# Side-chain replacements in a minibinder against a carboxymuconolactone decarboxylase-like protein

An aspartate sits directly beside an arginine on one of the target's helices, presenting opposite charges to anything that docks there. The target is a bacterial carboxymuconolactone decarboxylase-like domain-containing protein, and its partner here was a 70-residue minibinder.

Target sequence: MARIPLVTREAIPESEQGAYDAFMESRGGRPNVGPYSLVAHMPEMAQRLESLRTYIRAEESLPQKLQELVMISVASEMGCAFIWYAHAAAARDIGVRGDIIDNLREQKALTGLDADDQLVVNFTRELLQNRKVSQATFDAASSRFGQRGTMTLTNLIACYAVLAYNMNTYELEAPEHPTEKGLPQ

Starting binder: GSIIPSPEQVEAILDAALAYLKEQGVEVDEEEANKLRAEIVKLFARSGEEALKLDAKQLADRVLLSHYFP

Predicted structure:
């Protein structure tokens, strides 16, 4: 059971109910389940977070396969089961090798990766573990993805870290029947 | 390869997904249920024969994750 009740319109302050309705509309009427049951308690914030996330996810300067690698690296580094289960499955579907997924889950060194795959994983791990990106990794990212792609990579990590912090703070329950192996405890 | 699930498969997976949502205190209208049906079809297209190896509860979890947390 999460540390916060499921969001309801009635629980939203009257002055924010318009923002809540706009957020619901922006999601196409999808119910606020999972992480959205958390962030929708502050609908102005939820809308801005979702708007940023969808903008970043649509950026062509960072290909979708690399984005999936980044998201599962974030999930593993931050111990976020929800992001892990969703995006490990998505990564497998888009062609990420199972041994890469296994080694990311276990926080092991990766070998035999394409240069781009290794680069985004190194960037993600350095940023999250060290709170800095080394000059060599920055130069490689800048050369490979340009200024726009490097900014996209940075903010993809940030978007999913925000979601992970929320889920970890409120102890959102993981899916009951995952198809991927879970993160170690 | 792409797989097209039968209507019976789609409804079994949908029923499992709706049961999970109900346990979470969430009920969905028919419009949202149709969106979930569409997501179930997309799951089979993405996963191909691997989806046939999973039971309805596992597929429901995959559908809920992909639909709500893309």
């Amino acid at each position: 059971m999460a540390r916060i009740p499921l969001v309801t319109r009635e629980a939203i302050p009257e002055s924010e109910q318009g923002a809540y309705d706009a957020f619901m509309e922006s999601r196409g009427g999808r119910p606020n389940v999972g992480p959205y049951s958390l962030v929708a308690h502050m609908p102005e914030m939820a809308q801005r977070l979702e708007s940023l996330r969808t903008y970043i996810r649509a950026e062509e300067s960072l290909p979708q396969k690399l984005q999936e690698l980044v998201m599962i690296s974030v999930a593993s580094e931050m111990g976020c089961a929800f992001i892990w289960y969703a995006h490990a499955a998505a990564a497998r579907d888009i062609g990420v090798r199972g041994d890469i997924i296994d080694n990311l889950r276990e926080q092991k060194a990766l070998t035999g990766l394409d240069a781009d795959d290794q680069l985004v994983v190194n960037f993600t791990r350095e940023l999250l573990q060290n709170r800095k990106v080394s000059q060599a990794t920055f130069d490689a990212a800048s050369s490979r993805f340009g200024q726009r792609g490097t900014m996209t990579l940075t903010n993809l990590i940030a978007c999913y870290a925000v979601l992970a912090y929320n889920m970890n703070t409120y102890e959102l329950e993981a899916p009951e029947h995952p198809t991927e192996k879970g993160l170690p405890q | 390869g792409s797989i097209i699930p039968s209507p019976e498969q789609v409804e079994a997976i949908l029923d499992a997904a709706l049961a999970y949502l109900k346990e979470q205190g969430v009920e969905v209208d028919e419009e949202e249920a149709n969106k979930l049906r569409a997501e179930i079809v997309k799951l089979f297209a993405r996963s191909g024969e691997e989806a046939l190896k999973l039971d309805a509860k596992q597929l429901a979890d995959r559908v809920l994750l992909s639909h709500y947390f893309p």

Nothing was measured in the lab: the structures were predicted, and each effect was judged from the computed interface.

In the starting model, the binder's fourth helix lay across the target helix bearing that aspartate, D93, and against the target loop from P175 to T179. The binder's second helix also reached D93, while its C-terminal end met the target loop around P31. Each step made one replacement in the best design so far.

## 1. E32->D

Shortening this acidic side chain in the binder's second helix left predicted binding about the same. Glutamate had rested against target P31, whereas aspartate only grazed R30, and binder R62 lost its hydrogen bond to target T179. Neither loss seemed to matter much, and E32 stayed.

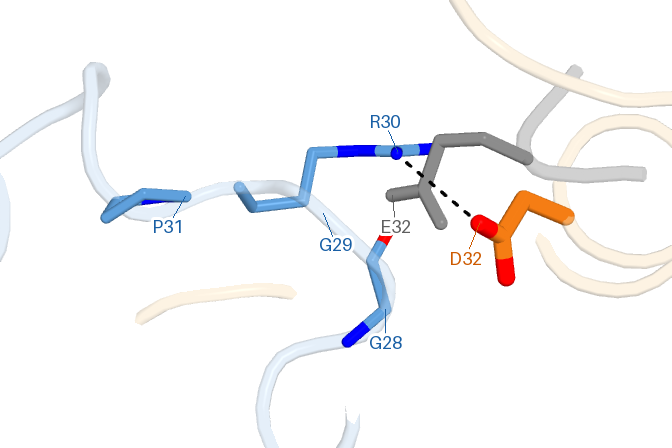
E32->D beside target G28 to P31, with the old side chain in gray, the new one in orange and target residues in blue. Only one of the repeated predictions is pictured each time, with dashes for its possible hydrogen bonds; some don't hold up in repeat predictions, and the text doesn't count them.

## 2. S47->R

With arginine at this second-helix position, the design was predicted to bind better. Serine had hydrogen-bonded to target D93. Arginine formed salt bridges with target D93 and E180, hydrogen-bonded to the A89 backbone and lay against R92. Reaching both carboxylates probably outweighed the like charge of R92. Elsewhere, binder Q58 gained a hydrogen bond to the backbone of target P178, while binder R62 let go of T179. R47 was carried forward.

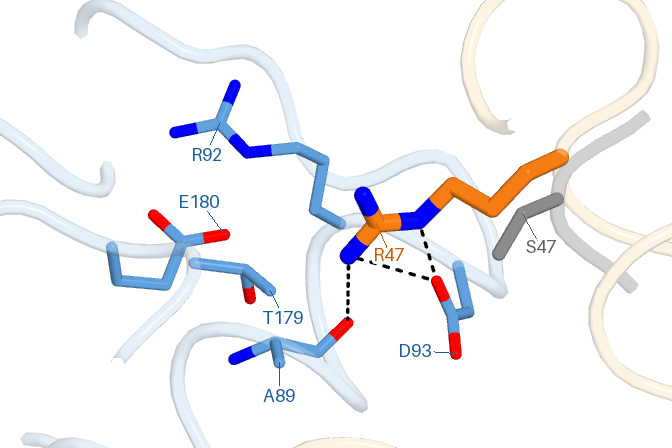
S47->R with target A89, R92, D93, T179 and E180.

## 3. V26->Q

Glutamine in the loop after the binder's first helix made no appreciable difference to computed binding. It leaned on target P31 as valine had, and its amide found no hydrogen-bonding partner on the target. V26 was retained.

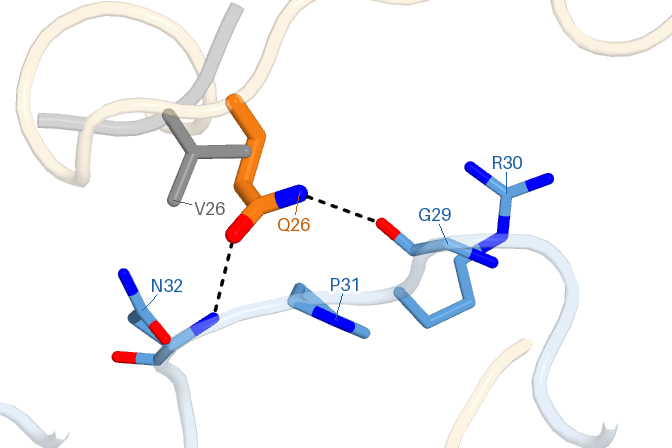
V26->Q next to target G29, R30, P31 and N32.

## 4. Y68->Q

The modelled interface deteriorated when this fourth-helix tyrosine became glutamine. Y68 had contacted target P31 and made a backbone hydrogen bond to R27. Glutamine gave up both and settled against V33. Binder E32 picked up contacts with target G29, R30 and P31, but these did not compensate. The ring may have helped position the end of the helix, and Y68 stayed.

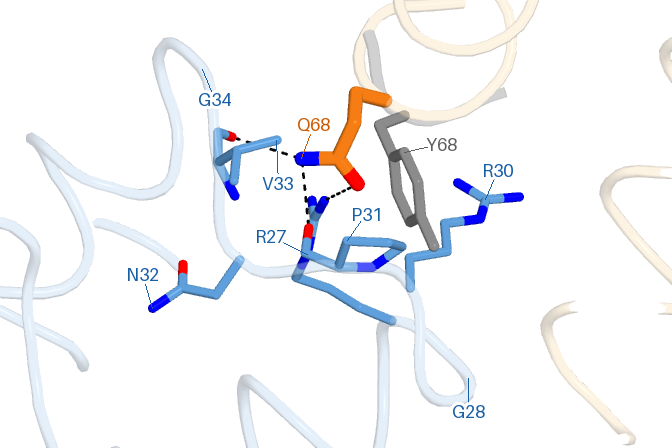
Y68->Q among target R27, R30, P31 and V33.

## 5. Y68->F

Phenylalanine at the same position had an essentially neutral predicted effect. It lost the packing against target P31 but preserved the backbone hydrogen bond to R27. Taken with the glutamine result, this suggested that the aromatic ring and the backbone placement mattered more than the hydroxyl. The best design so far kept its tyrosine.

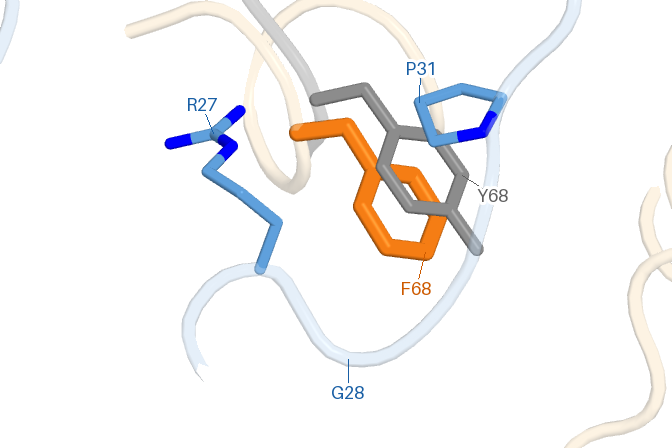
Y68->F with target R27, G28 and P31.

## 6. Q58->Y

Computed binding went down with tyrosine at this fourth-helix position. Glutamine had lain against target H177 and hydrogen-bonded to the P178 backbone. Tyrosine traded both for contact with T179, which binder L54 then no longer touched. The rigid ring was probably a poor substitute for a flexible donor able to reach the loop's backbone. Q58 remained.

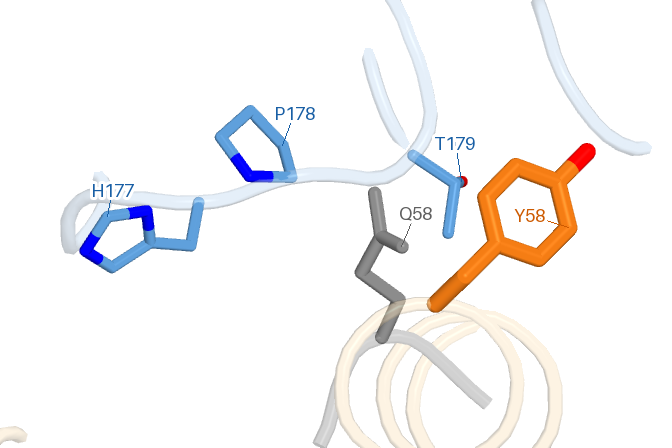
Q58->Y beside target H177, P178 and T179.

## 7. L54->F

Predicted binding was stronger with phenylalanine at this binder loop position. Both residues sat against target T179, and no other contact changed, so the contacts alone did not explain the gain. A broad, flat ring may simply have covered the threonine better. F54 joined R47 in the best design so far.

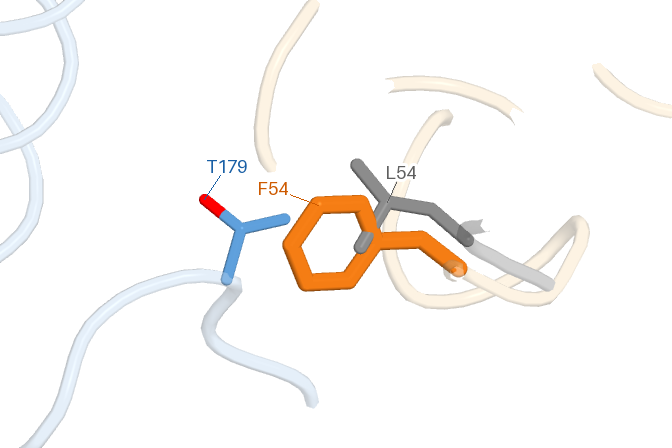
L54->F with target T179.

## 8. L21->F

The same exchange in the binder's first helix left the modelled interface about as good as before. Leucine had only brushed target R30, while phenylalanine packed against P31 and V33. Binder E32 also reached target P31, and hydrogen bonds appeared from binder D61 to the target E176 backbone and from the binder H67 backbone to target R30. The added contacts brought no evident benefit, so L21 stayed.

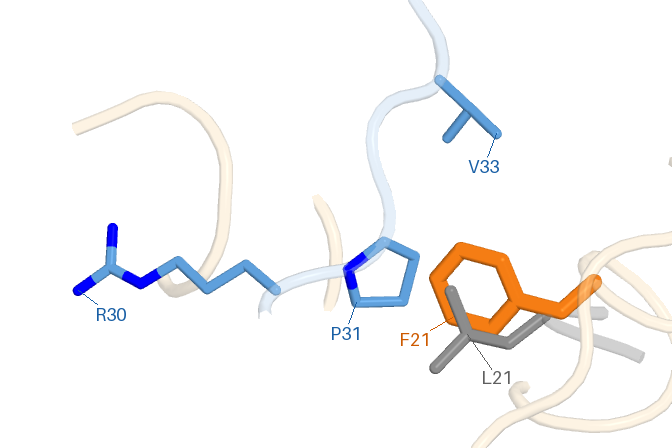
L21->F near target R30, P31 and V33.

## 9. R47->V

Computed binding held steady when valine replaced the arginine. Valine scarcely reached target D93 and gave up the arginine's contacts with A89, R92 and E180. However, binder R46 took over the salt bridge to D93, and binder R62 regained its packing and hydrogen bond with target T179.

These neighbours may have compensated, although the starting design had the same contacts alongside serine, so they did not fully explain why valine matched arginine. R47 was kept.

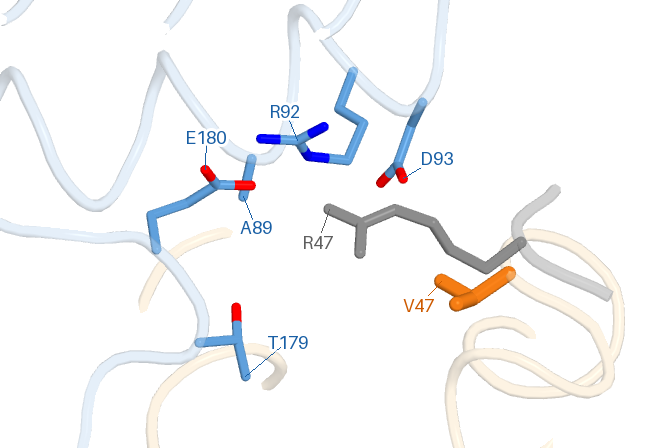
R47->V with target A89, R92, D93, T179 and E180.

## 10. L21->M

Methionine at binder position 21 was predicted to bind about as well as leucine. It turned a glancing contact with target R30 into fuller packing, but closer contact with this loop again seemed to count for little. The replacement was not adopted.

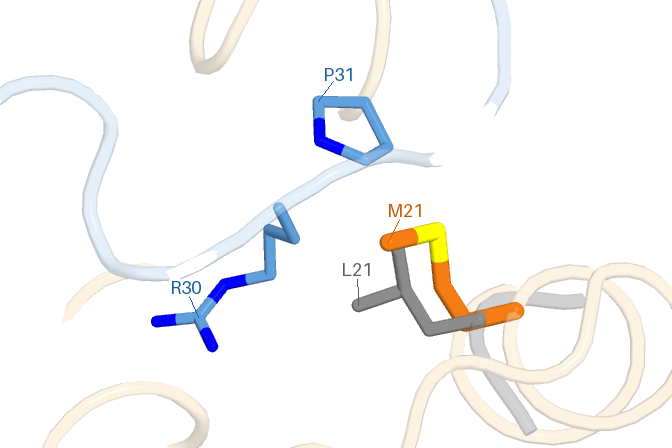
L21->M beside target R30 and P31.

## 11. V26->E

An acidic residue in this binder loop produced no clear change in predicted binding. Valine by now only skimmed target G29 and R30. Glutamate lay along R30, P31 and N32 and hydrogen-bonded to the N32 backbone. The cost of desolvating and ordering a longer polar side chain may have cancelled those gains. V26 stayed.

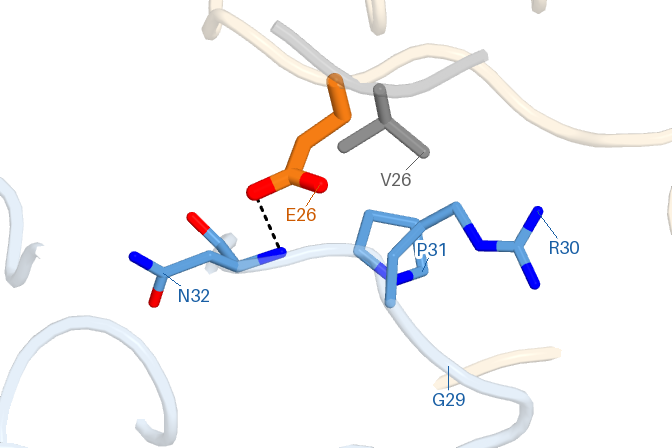
V26->E alongside target G29 to N32.

## 12. P70->W

Replacing the binder's terminal proline with tryptophan had a negative predicted effect. The proline backbone had hydrogen-bonded to target R53 and Y160. Tryptophan pressed against target R30, Y36 and R53, and its backbone kept the Y160 bond but exchanged R53 for H87. Its bulk, or the loss of proline's rigidity, probably disturbed a terminus that had suited the positively charged R53. P70 was retained.

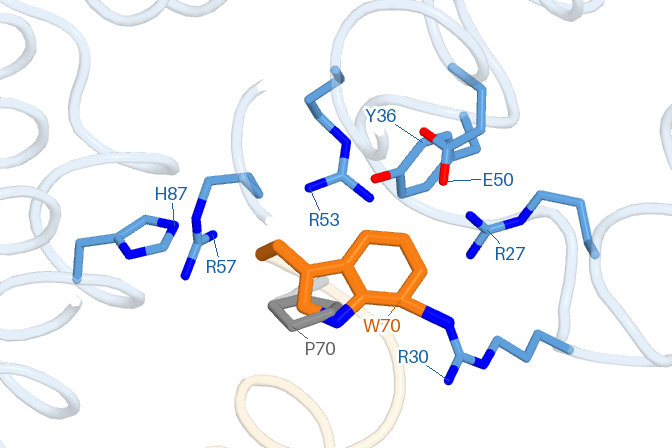
P70->W among target R30, Y36, R53, R57 and H87.

## 13. R62->H

The modelled interface improved with histidine at this fourth-helix position. Arginine had contacted target A89 and formed a salt bridge with D93. Histidine kept the A89 contact, packed against T179 and hydrogen-bonded to both D93 and T179. Farther off, binder L21 came against target P31.

The compact imidazole, with its two ring nitrogens, seemed well suited to linking the target's helix and loop, particularly with binder R47 already countering the charge of D93. H62 was carried forward.

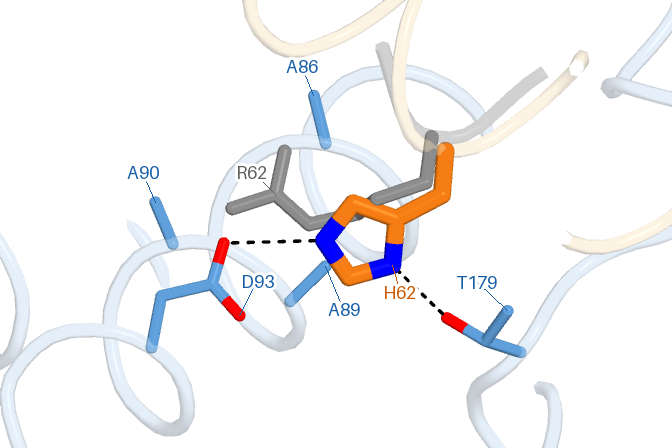
R62->H with target A86, A89, A90, D93 and T179.

## 14. Q58->K

Lysine at binder position 58 left computed binding roughly where it was. Like glutamine, it ran along target H177 and hydrogen-bonded to the P178 backbone, the interactions tyrosine had lost. A flexible donor apparently sufficed, charged or not. Q58 stayed.

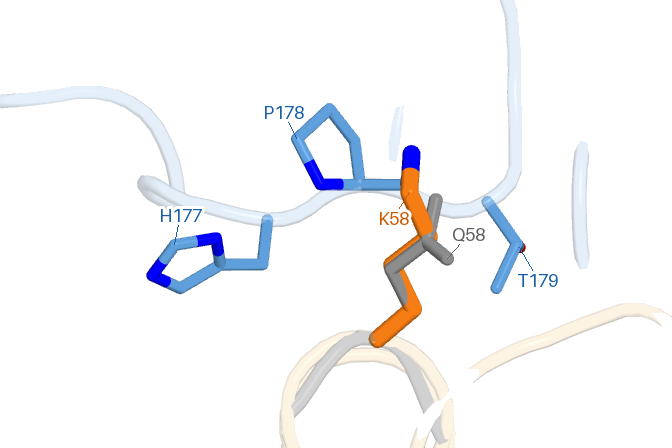
Q58->K next to target H177, P178 and T179.

## 15. R47->E

Predicted binding was far weaker after this charge reversal. Arginine's salt bridges to target D93 and E180 disappeared along with its A89 and R92 contacts, and glutamate put a negative charge near D93. Hydrogen bonds from binder Q58, Y68 and P70 to target P178, R27 and R57, respectively, were also lost.

Binder R46 paired with D93 and binder D61 met target P175, but these did not rescue the design. Since valine had been tolerated, repulsion was a likelier cause than the mere absence of arginine. R47 remained.

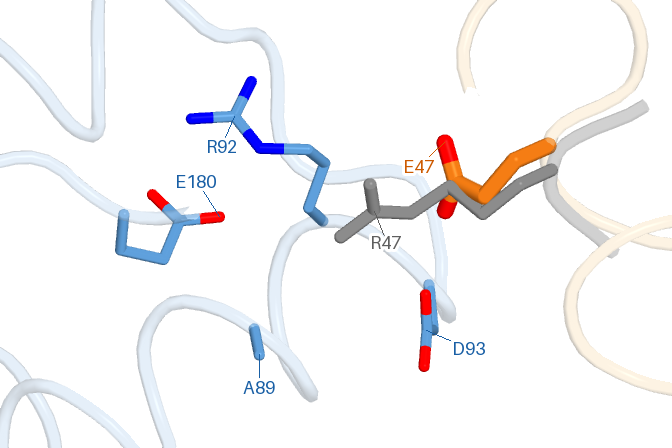
R47->E with target A89, R92, D93 and E180.

## 16. L21->M

Tried again with H62 in place, methionine had little predicted effect. Leucine now rested on target P31, whereas methionine only grazed V33. Losing packing here seemed as unimportant as gaining it had been, and L21 was kept.

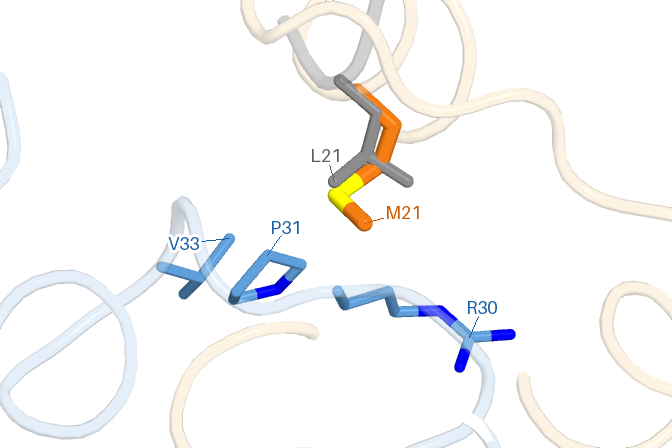
L21->M near target R30, P31 and V33.

## 17. K57->S

Trimming this fourth-helix lysine to serine hardly moved computed binding. Serine still touched target H177, although binder L21 slipped off target P31. Neither lysine's length nor its charge appeared necessary, but with no gain, K57 stayed.

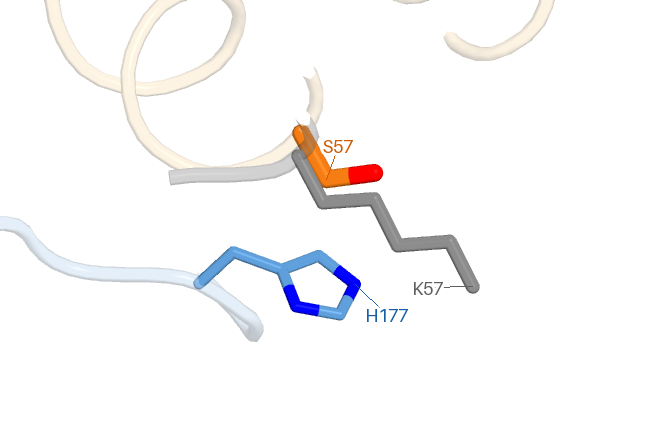
K57->S beside target H177.

## The resulting design and the target's preferences

The best design overall came from step 13. It combined S47->R, L54->F and R62->H, had a confidently modelled interface, and was predicted to bind far better than the start.

Final binder: GSIIPSPEQVEAILDAALAYLKEQGVEVDEEEANKLRAEIVKLFARRGEEALKFDAKQLADHVLLSHYFP

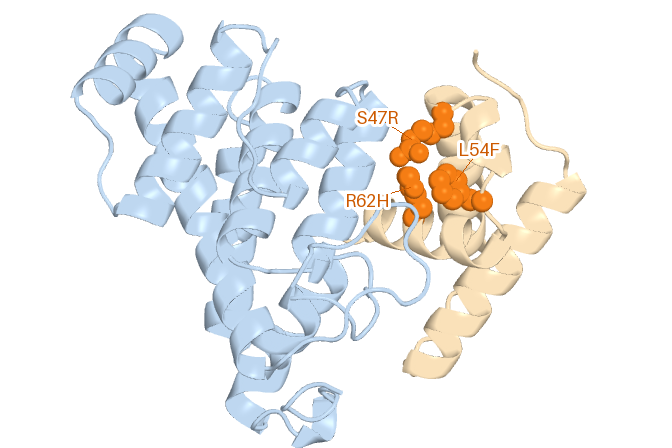
The final complex, with the target in pale blue, the binder in pale orange and the side chains that differ from the start as orange spheres.

The predictions favor a binder that ties the target's D93 helix to its H177 to E180 loop. On the binder, that means histidine at 62 to link D93 and T179, phenylalanine at 54 against T179, and a flexible donor such as glutamine or lysine at 58 for the P178 backbone. Arginine at 47 reaches both D93 and E180, though valine did about as well.

Toward the binder's C-terminus, they favor an aromatic ring at 68 and proline at 70. Binder L65 and F69 supplied hydrophobic packing around target F82 but were never varied. Binder positions 21, 26, 32 and 57 tolerated what was tried, and extra contacts there brought no predicted gain. The predictions argue against tyrosine at 58, glutamine at 68, tryptophan at 70 and, above all, a negative charge at 47 facing target D93.